# Nanobody substitutions at the surface of ribosomal protein bS16

The target is bS16, a protein of the bacterial small ribosomal subunit.

Target sequence: MAVRIRMMRMGRKNRPFYRIGAFDAHEERDGMSIENLGTYDPMESNNEKQVTLKRERVDYWLSVGAKPTETVASIFKKLGIAFKK

The binder is a 125-residue nanobody (VHH) with this starting sequence: QVQLVESGGGLVQAGGSLRLSCAASGFTYSTSYVAWFRRAPGKEREFVAAINWKRGSTYYADSVKGRFTISRDHAKNTVSLQMNSLRPEDTAVYYCAADVKRPNEDPYISYKEYWGQGTRVTVSA

Folding the sequences together gives this model.
């Protein structure tokens, strides 16, 4: 099973807000997650609150071979979350 | 009220079979993955299987592939998990989950994640 950890754009035009989730890598049209893993609010000024992650669930999906997209990988690096390329 | 309700758990001997069912009530949705997860005592919740509600594509964890079959029934608004060749390692509480797109009354929230309360499966040696 090919699973990616990626963001899905939510919110309005000019007010971006993102869900971070485990997604089937092959499903483009539905845009739905297998499991919600957190959120990213780029408009949040407090860096500690910009990203919310269910860390145990992120670690679980990474342990079973899920791969983050480039954007999510950048977030993981900033937060010290180890992952495989 | 919006709910996912699992059923079909029970006690079975190793090598046996069970069929779990996940019924959705209180909402209409367009498409979603419906997935089964399980949690054994002292362990993290792990993925078991998923089915794309609209397309019928199926996905399985390696530990259950070839033994479990996920299916959906649009008329009954249910997803089922047929579990064959059960092993003691399959003992867990099984949960169904769905991430459902709802009619968008709030531009910030167009999807909602639903979880059932779980059904217990015990596989004896």
């Amino acid at each position: 099973m090919a699973v990616r950890i990626r963001m899905m754009r939510m919110g309005r035009k000019n007010r971006p807000f993102y869900r971070i989730g485990a997604f089937d890598a092959h499903e483009e049209r539905d845009g739905m997650s297998i499991e919600n893993l957190g959120t990213y609010d780029p408009m949040e000024s407090n860096n500690e609150k910009q990203v919310t992650l269910k860390r145990e669930r992120v670690d679980y999906w990474l342990s079973v071979g899920a791969k983050p997209t480039e954007t999510v990988a950048s977030i993981f690096k900033k937060l010290g979350i180890a992952f495989k390329k | 009220q919006v709910q996912l309700v699992e059923s079909g758990g029970g006690l079975v001997q190793a090598g046996g079979s069970l069929r779990l069912s996940c019924a959705a009530s209180g909402f209409t949705y367009s498409t979603s993955y419906v997935a089964w997860f399980r949690r054994a005592p002292g362990k993290e919740r792990e993925f078991v299987a998923a089915i794309n509600w609209k397309r019928g594509s199926t996905y399985y964890a390696d530990s259950v592939k070839g033994r479990f079959t996920i299916s959906r029934d649009h008329a009954k608004n249910t997803v089922s998990l047929q579990m064959n060749s059960l092993r003691p390692e399959d003992t867990a509480v099984y949960y169904c989950a769905a991430d459902v797109k709802r009619p968008n009354e709030d531009p910030y929230i167009s999807y909602k994640e639903y979880w059932g309360q779980g059904t217990r499966v015990t596989v004896s040696a």

The site on bS16 takes in strand and loop residues M8 to R12, strand residue R19, a largely acidic stretch from D24 to N36 that includes hydrophobic M32 and I34, and K54 just ahead of a helix bearing R57, Y60 and W61. Numbering is sequential along each chain and follows no antibody scheme.

All structures and changes in binding described here are predicted, and none is measured. Each trial makes its substitutions in the incumbent, the best design so far, and is ranked against it.

## CDR3 and the target strands

Trial 1 makes P103Y and P107G in CDR3, and the variant ranks higher than the start. Neither proline has a steady target contact. Y103 has none either, and G107 only grazes target G11. Elsewhere, binder Y33 gains packing against target M32, binder Y59 a hydrogen bond to target E27, and binder I109 packing against target M10. Removing proline's backbone restraints may let the loop settle differently, although the two substitutions cannot be credited separately. Both carry forward.

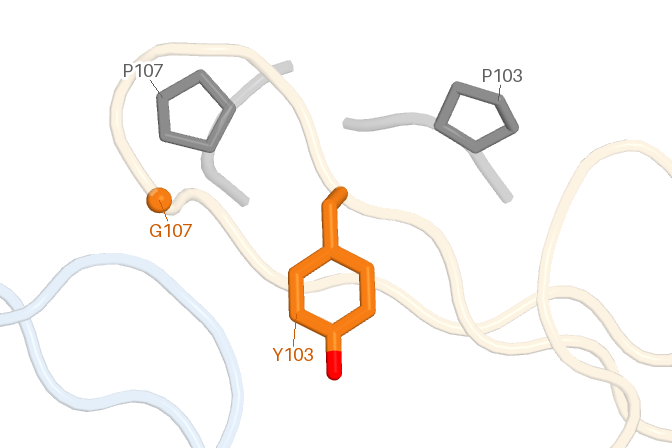
P103Y and P107G with the old binder laid onto the new pose, old side chains in gray and new in orange; target residues, blue in close-ups, are too distant to be drawn here. Dashes in these pictures mark polar contacts in a single prediction; the text goes by what most predictions agree on, which may be fewer bonds.

Trial 2, D99Y in CDR3, ranks far lower. The aspartate forms a salt bridge with target R19, whereas the tyrosine variant cannot be placed reliably on the target. Lost charge and added bulk are both plausible causes.

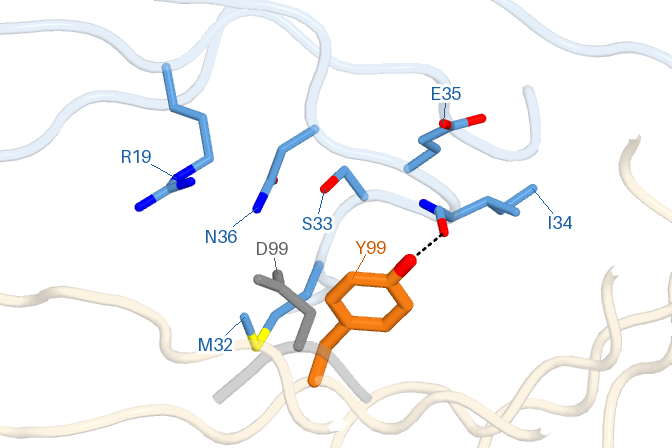
D99Y with target R19 and M32 to N36.

In trial 3, CDR3 takes I109M and ranks about level with the incumbent. Both residues lie against target M10 and share a main-chain hydrogen bond with target G11, so either hydrophobic side chain appears to serve. I109 stays.

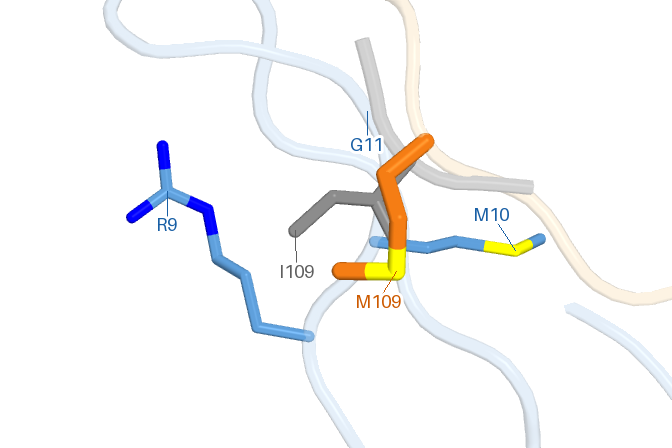
I109M beside target R9, M10 and G11.

Trial 4 introduces K101R in CDR3 and ranks higher. The lysine has no persistent partner, while the arginine rests against target M32. Binder Y33 gains a hydrogen bond to target E27, and binder Y111 gains one to the backbone of target G31. The hydrogen bond from binder E113 moves from the backbone of target N36 to its side chain. Since the charge is unchanged, the benefit probably comes from arginine's longer reach and flat guanidinium group. R101 joins the incumbent.

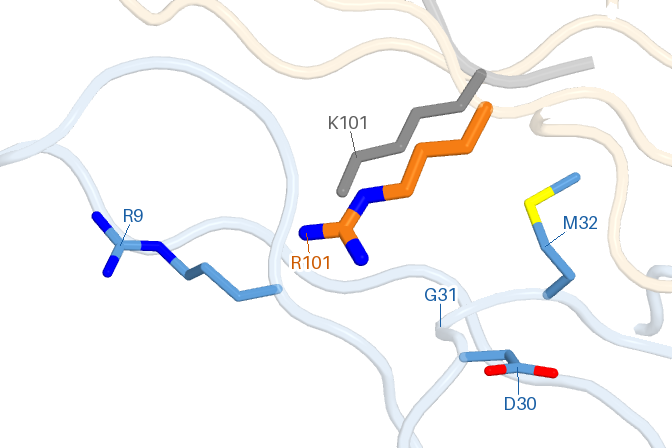
K101R with target R9, D30, G31 and M32.

Trial 5 pairs D99W with R101W, and the result ranks far lower. In the incumbent, D99 bridges to target R19 and hydrogen-bonds to target S33, while R101 covers target M32. The variant has no dependable docking geometry. Two bulky neutral rings probably fit poorly where charged groups sat, but their separate effects are unknown.

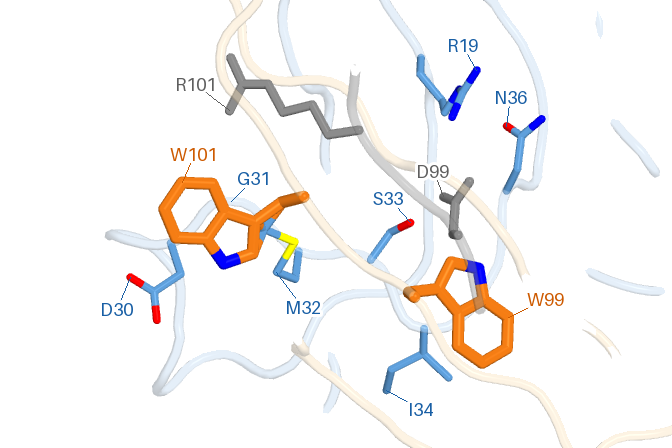
D99W and R101W with target residues including R19, M32 and S33.

## The CDR loops around target M10, M32 and N36

Trial 6 combines Y33L in CDR1 with E113Y in CDR3 and ranks far lower. L33 still touches target M32 but lacks the tyrosine's hydrogen bond to target E27 and its packing with target I34. Y113 reaches target I34 and E35, hydrogen-bonding to the I34 backbone, but gives up the glutamate's contacts with target N36 and its salt bridge to target K54. Binder F47, S57 and I109 also lose contacts. The new interactions apparently do not make up for those removed.

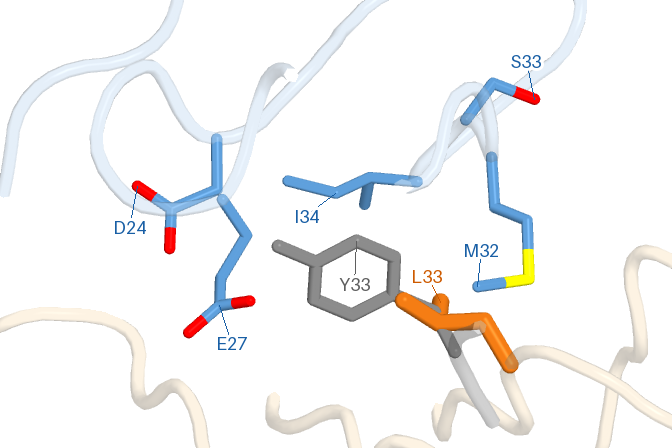
Y33L with target D24, E27, M32, S33 and I34.

With I109P and E113F, trial 7 also ranks far below the incumbent. No trustworthy complex emerges, so any explanation rests on the old contacts. Proline has no amide hydrogen and could disrupt the main-chain bond to target G11, while phenylalanine cannot form a salt bridge with target K54. Either change might be enough.

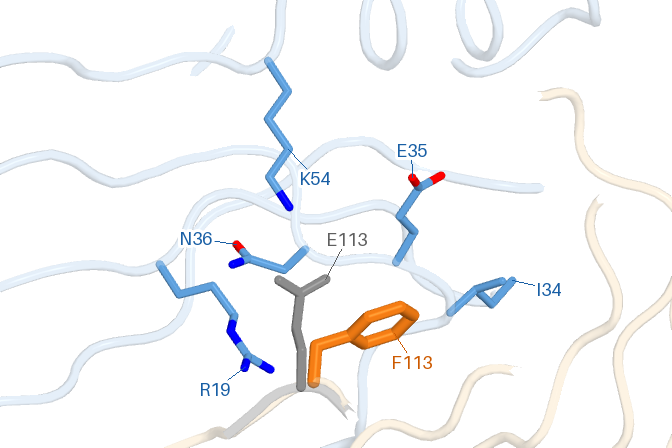
E113F with target R19, I34, E35, N36 and K54.

Trial 8 makes I109S alone and ranks far lower. Serine keeps the main-chain bond to target G11 but loses the packing with target M10. The hydrogen bonds from binder Y33 to target E27 and from binder Y111 to target G31 also disappear. The backbone bond seems insufficient without a nonpolar side chain against the methionine.

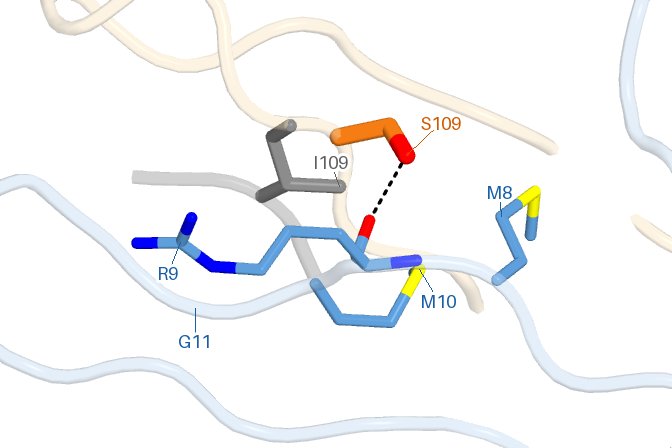
I109S beside target M8 to G11.

In trial 9, S57I in CDR2 and Y111S in CDR3 together rank far lower. Binder S57 hydrogen-bonds to target E27 in the incumbent, and Y111 lies across target M8, M10 and R19 while bonding to the G31 backbone. The variant's placement is uncertain. Isoleucine has no hydroxyl and serine cannot cover the area of a ring, so both substitutions may contribute.

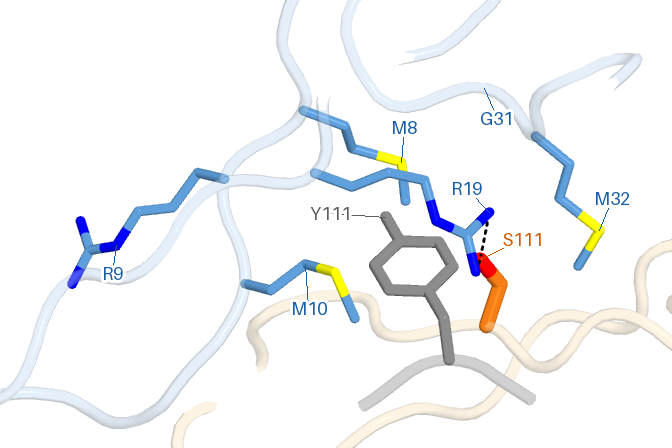
Y111S with target residues including M8, M10, R19 and G31.

Trial 10 puts V100Y and Y111W into CDR3, and the pair ranks far lower. V100 has no stable target contact, and the variant yields no reliable arrangement to inspect. Tryptophan may be too large for the tyrosine's place by target M8, M10 and R19, or Y100 may disturb the loop.

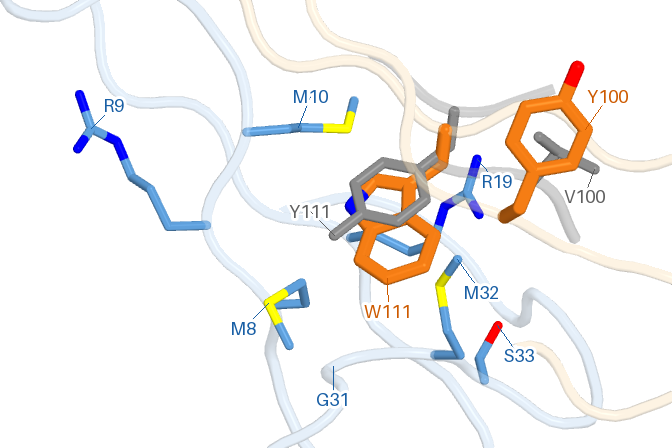
V100Y and Y111W with target residues including M8, M10, R19 and M32.

Trial 11, I109V, ranks lower. Valine preserves the backbone bond to target G11 but no longer packs against target M10. Binder Y33 also loses its packing with target I34, binder F47 loses its packing with target Y60, and the hydrogen bond from binder E113 returns to the backbone of target N36. The series suggests that position 109 needs reach as well as hydrophobicity: isoleucine and methionine meet M10, valine falls short, and small, polar serine costs more still.

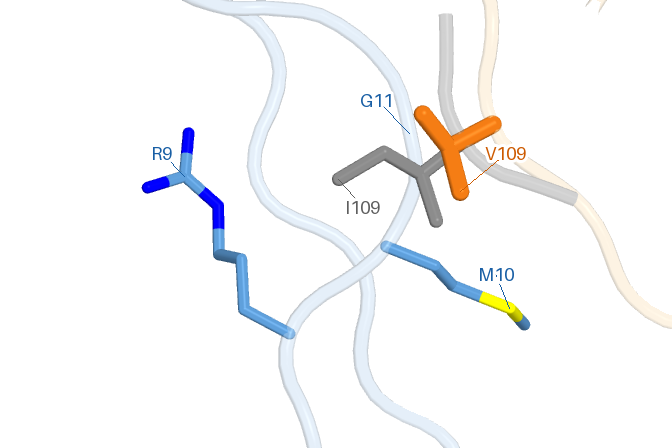
I109V beside target R9, M10 and G11.

## The CDR loops around target R19 and the acidic stretch

Trial 12 makes D99H and Y108W in CDR3 and ranks far lower. W108 lies against target G11 and R12 just as the tyrosine does. H99 touches target E35 but forms neither the salt bridge to target R19 nor the hydrogen bond to target S33. Binder Y111 gains contact with target M32, and binder S57 loses its bond to target E27. The contacts point toward position 99, though Y108W is never tested alone.

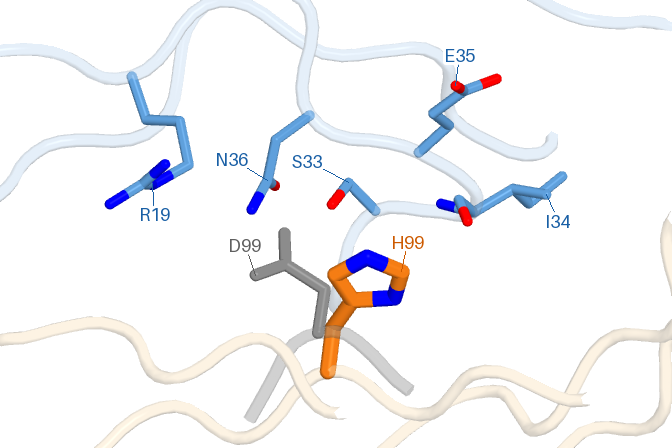
D99H with target R19 and S33 to N36.

S32K in CDR1 ranks far lower in trial 13. The small serine sits against target M32, and the lysine variant finds no well-defined position on the target. A long, charged side chain may be hard to accommodate there, but the contacts do not establish a cause.

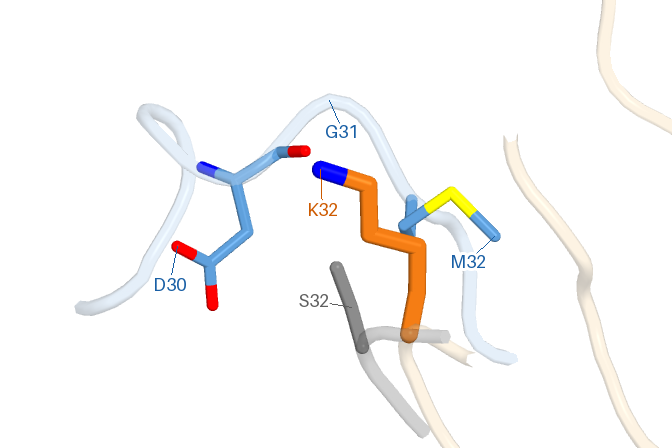
S32K, with the variant laid onto the earlier design's pose, near target D30, G31 and M32.

Trial 14 makes D99G, which ranks far lower. Glycine removes the carboxylate that engages target R19 and S33, and the complex can no longer be modelled with confidence. Because both glycine and tyrosine fare badly as single substitutions, crowding alone cannot be the explanation. The acidic group itself is probably what matters.

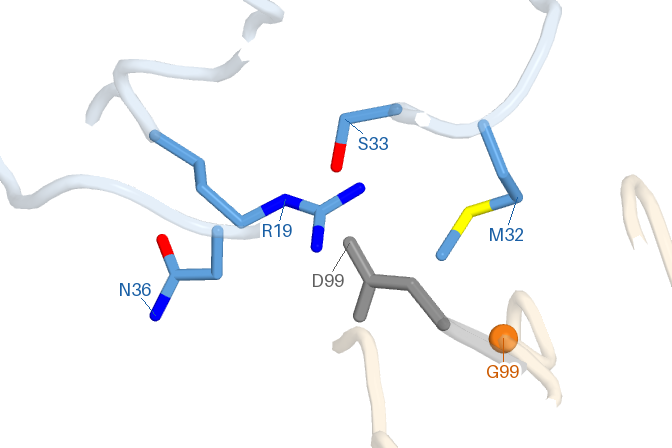
D99G with target R19, M32, S33 and N36.

Trial 15 joins N52R in CDR2 to E113Y and ranks far below the incumbent. Binder N52 hydrogen-bonds to target E27 and D30, and binder E113 engages target N36 and K54. The variant has no credible bound model. Arginine might seem suited to those acidic neighbours, but its effect cannot be separated from the loss of the glutamate.

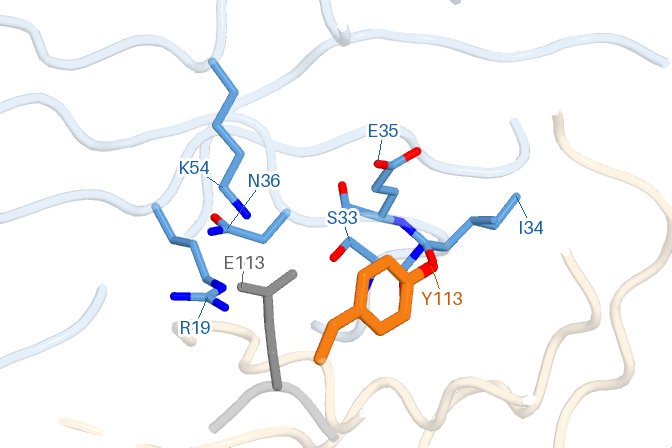
E113Y, with the variant laid onto the earlier design's pose, near target R19, S33 to N36 and K54.

In trial 16, R101K with K112Y in CDR3 ranks far lower. R101 contacts target M32, K112 has no lasting partner, and the variant's orientation is unresolved. Reversing trial 4 probably costs something, but earlier designs dock with K101, so K112Y or the combination may account for the rest. The contacts do not explain the size of the drop.

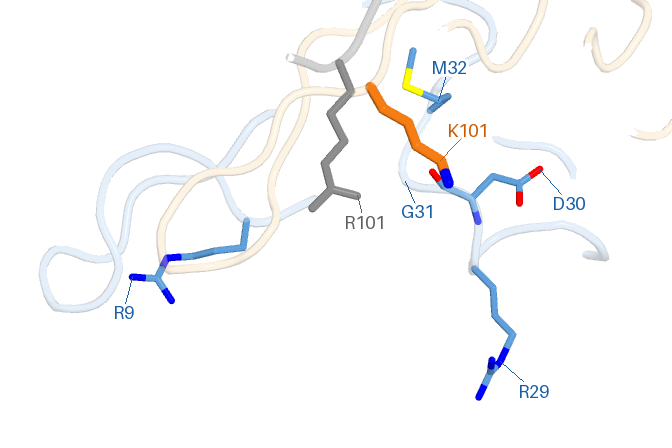
R101K, with the variant laid onto the earlier design's pose, near target R9 and R29 to M32.

## CDR1 and CDR3 along target M32 to N36

Trial 17 makes T31N and Y33R in CDR1 and ranks far higher. T31 only brushes target M32, and N31 has no steady contact. R33 keeps the tyrosine's packing with target M32 and I34 and trades the hydrogen bond to target E27 for bonds to the backbone of target S33 and I34. Arginine plausibly suits this spot because its aliphatic stem can lie on hydrophobic side chains while its tip donates to backbone carbonyls.

The wider interface shifts too. Binder R55 gains a salt bridge to target E28, binder D62 a bond to the backbone of target M1, and binder D99 contact with target M32. Binder N52 and S57 lose their bonds to target E27, and binder F37 leaves target W61. Y33R has the clearer structural role, but neither substitution is isolated. Both carry forward.

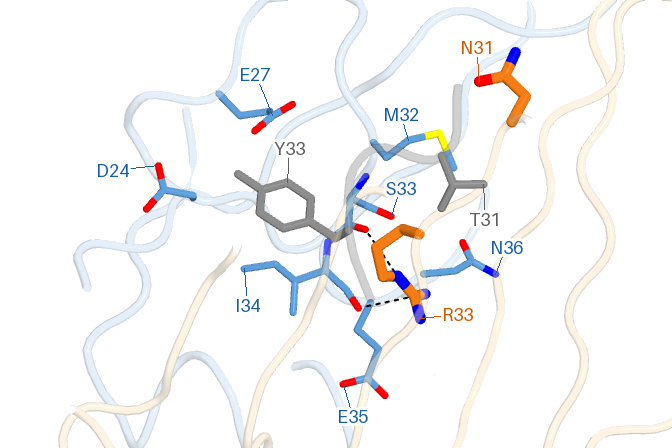
T31N and Y33R with target D24, E27 and M32 to N36.

Trial 18, R33L with D99A, ranks far lower than the new incumbent. L33 retains only the packing with target I34, and A99 makes a glancing contact with target S33 in place of the R19 salt bridge and M32 packing. Some earlier contacts return, including binder F37 with target W61 and binder N52 with target E27, but they apparently cannot offset the losses at the two positions.

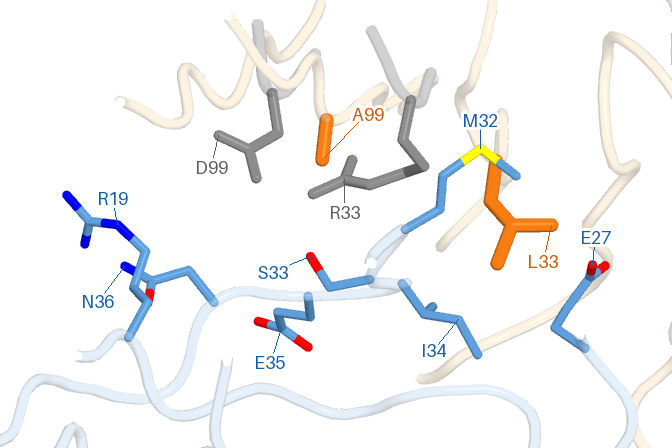
R33L and D99A with target R19, E27 and M32 to N36.

In trial 19, E113F on its own ranks far lower. The glutamate packs and hydrogen-bonds with target N36 and bridges to target K54, whereas the phenylalanine variant cannot be docked convincingly. This single substitution supports what the paired ones suggest: an aromatic ring is a poor replacement for the carboxylate at this polar spot.

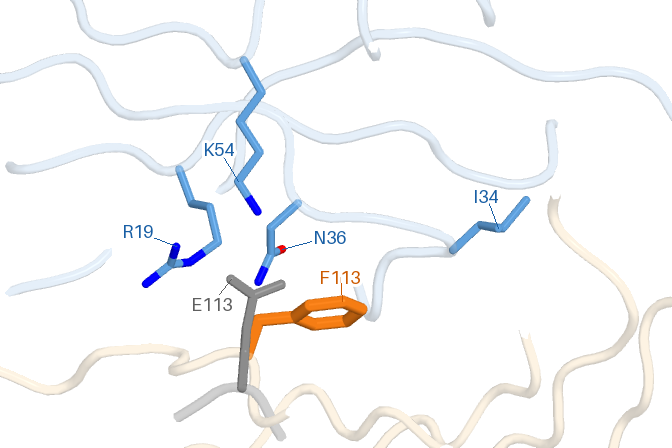
E113F with target R19, I34, N36 and K54.

## The whole interface

The design from trial 17 is the best overall. It carries T31N, Y33R, K101R, P103Y and P107G, ranks far higher than the start, and has a confidently predicted interface.

Final sequence: QVQLVESGGGLVQAGGSLRLSCAASGFTYSNSRVAWFRRAPGKEREFVAAINWKRGSTYYADSVKGRFTISRDHAKNTVSLQMNSLRPEDTAVYYCAADVRRYNEDGYISYKEYWGQGTRVTVSA

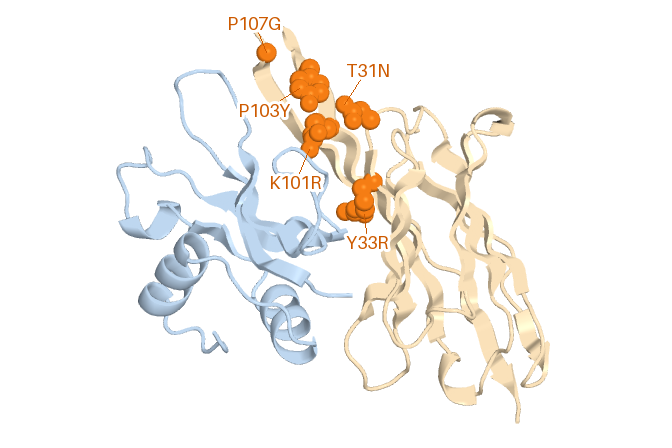
The final complex, with the target in pale blue, the binder in pale orange and side chains that differ from the start as orange spheres.

The predictions favor a binder with acidic side chains at positions 99 and 113, facing target R19 and K54 respectively. They also favor arginine at 101 and, in the company of N31, at 33. In the final model both arginines lie against target M32 and hydrogen-bond to the surrounding target backbone, R101 at D30 and G31, and R33 at S33 and I34.

At target M10, the preference is for a hydrophobic residue of sufficient length at binder position 109, either isoleucine or methionine, with its backbone free to bond to target G11. Binder Y111 covers the adjoining surface, and replacing the prolines at 103 and 107 is favored, although the evidence for these positions comes only from paired substitutions. Binder framework residues R45, E46 and F47 meet the target helix, but no trial tests their importance.

For predicted binding, the clearest things to avoid are removing the carboxylate at binder position 99 or 113, placing a short or small polar side chain at 109, and putting lysine at 32. Aromatic bulk is no substitute for the charge pairs that this surface offers.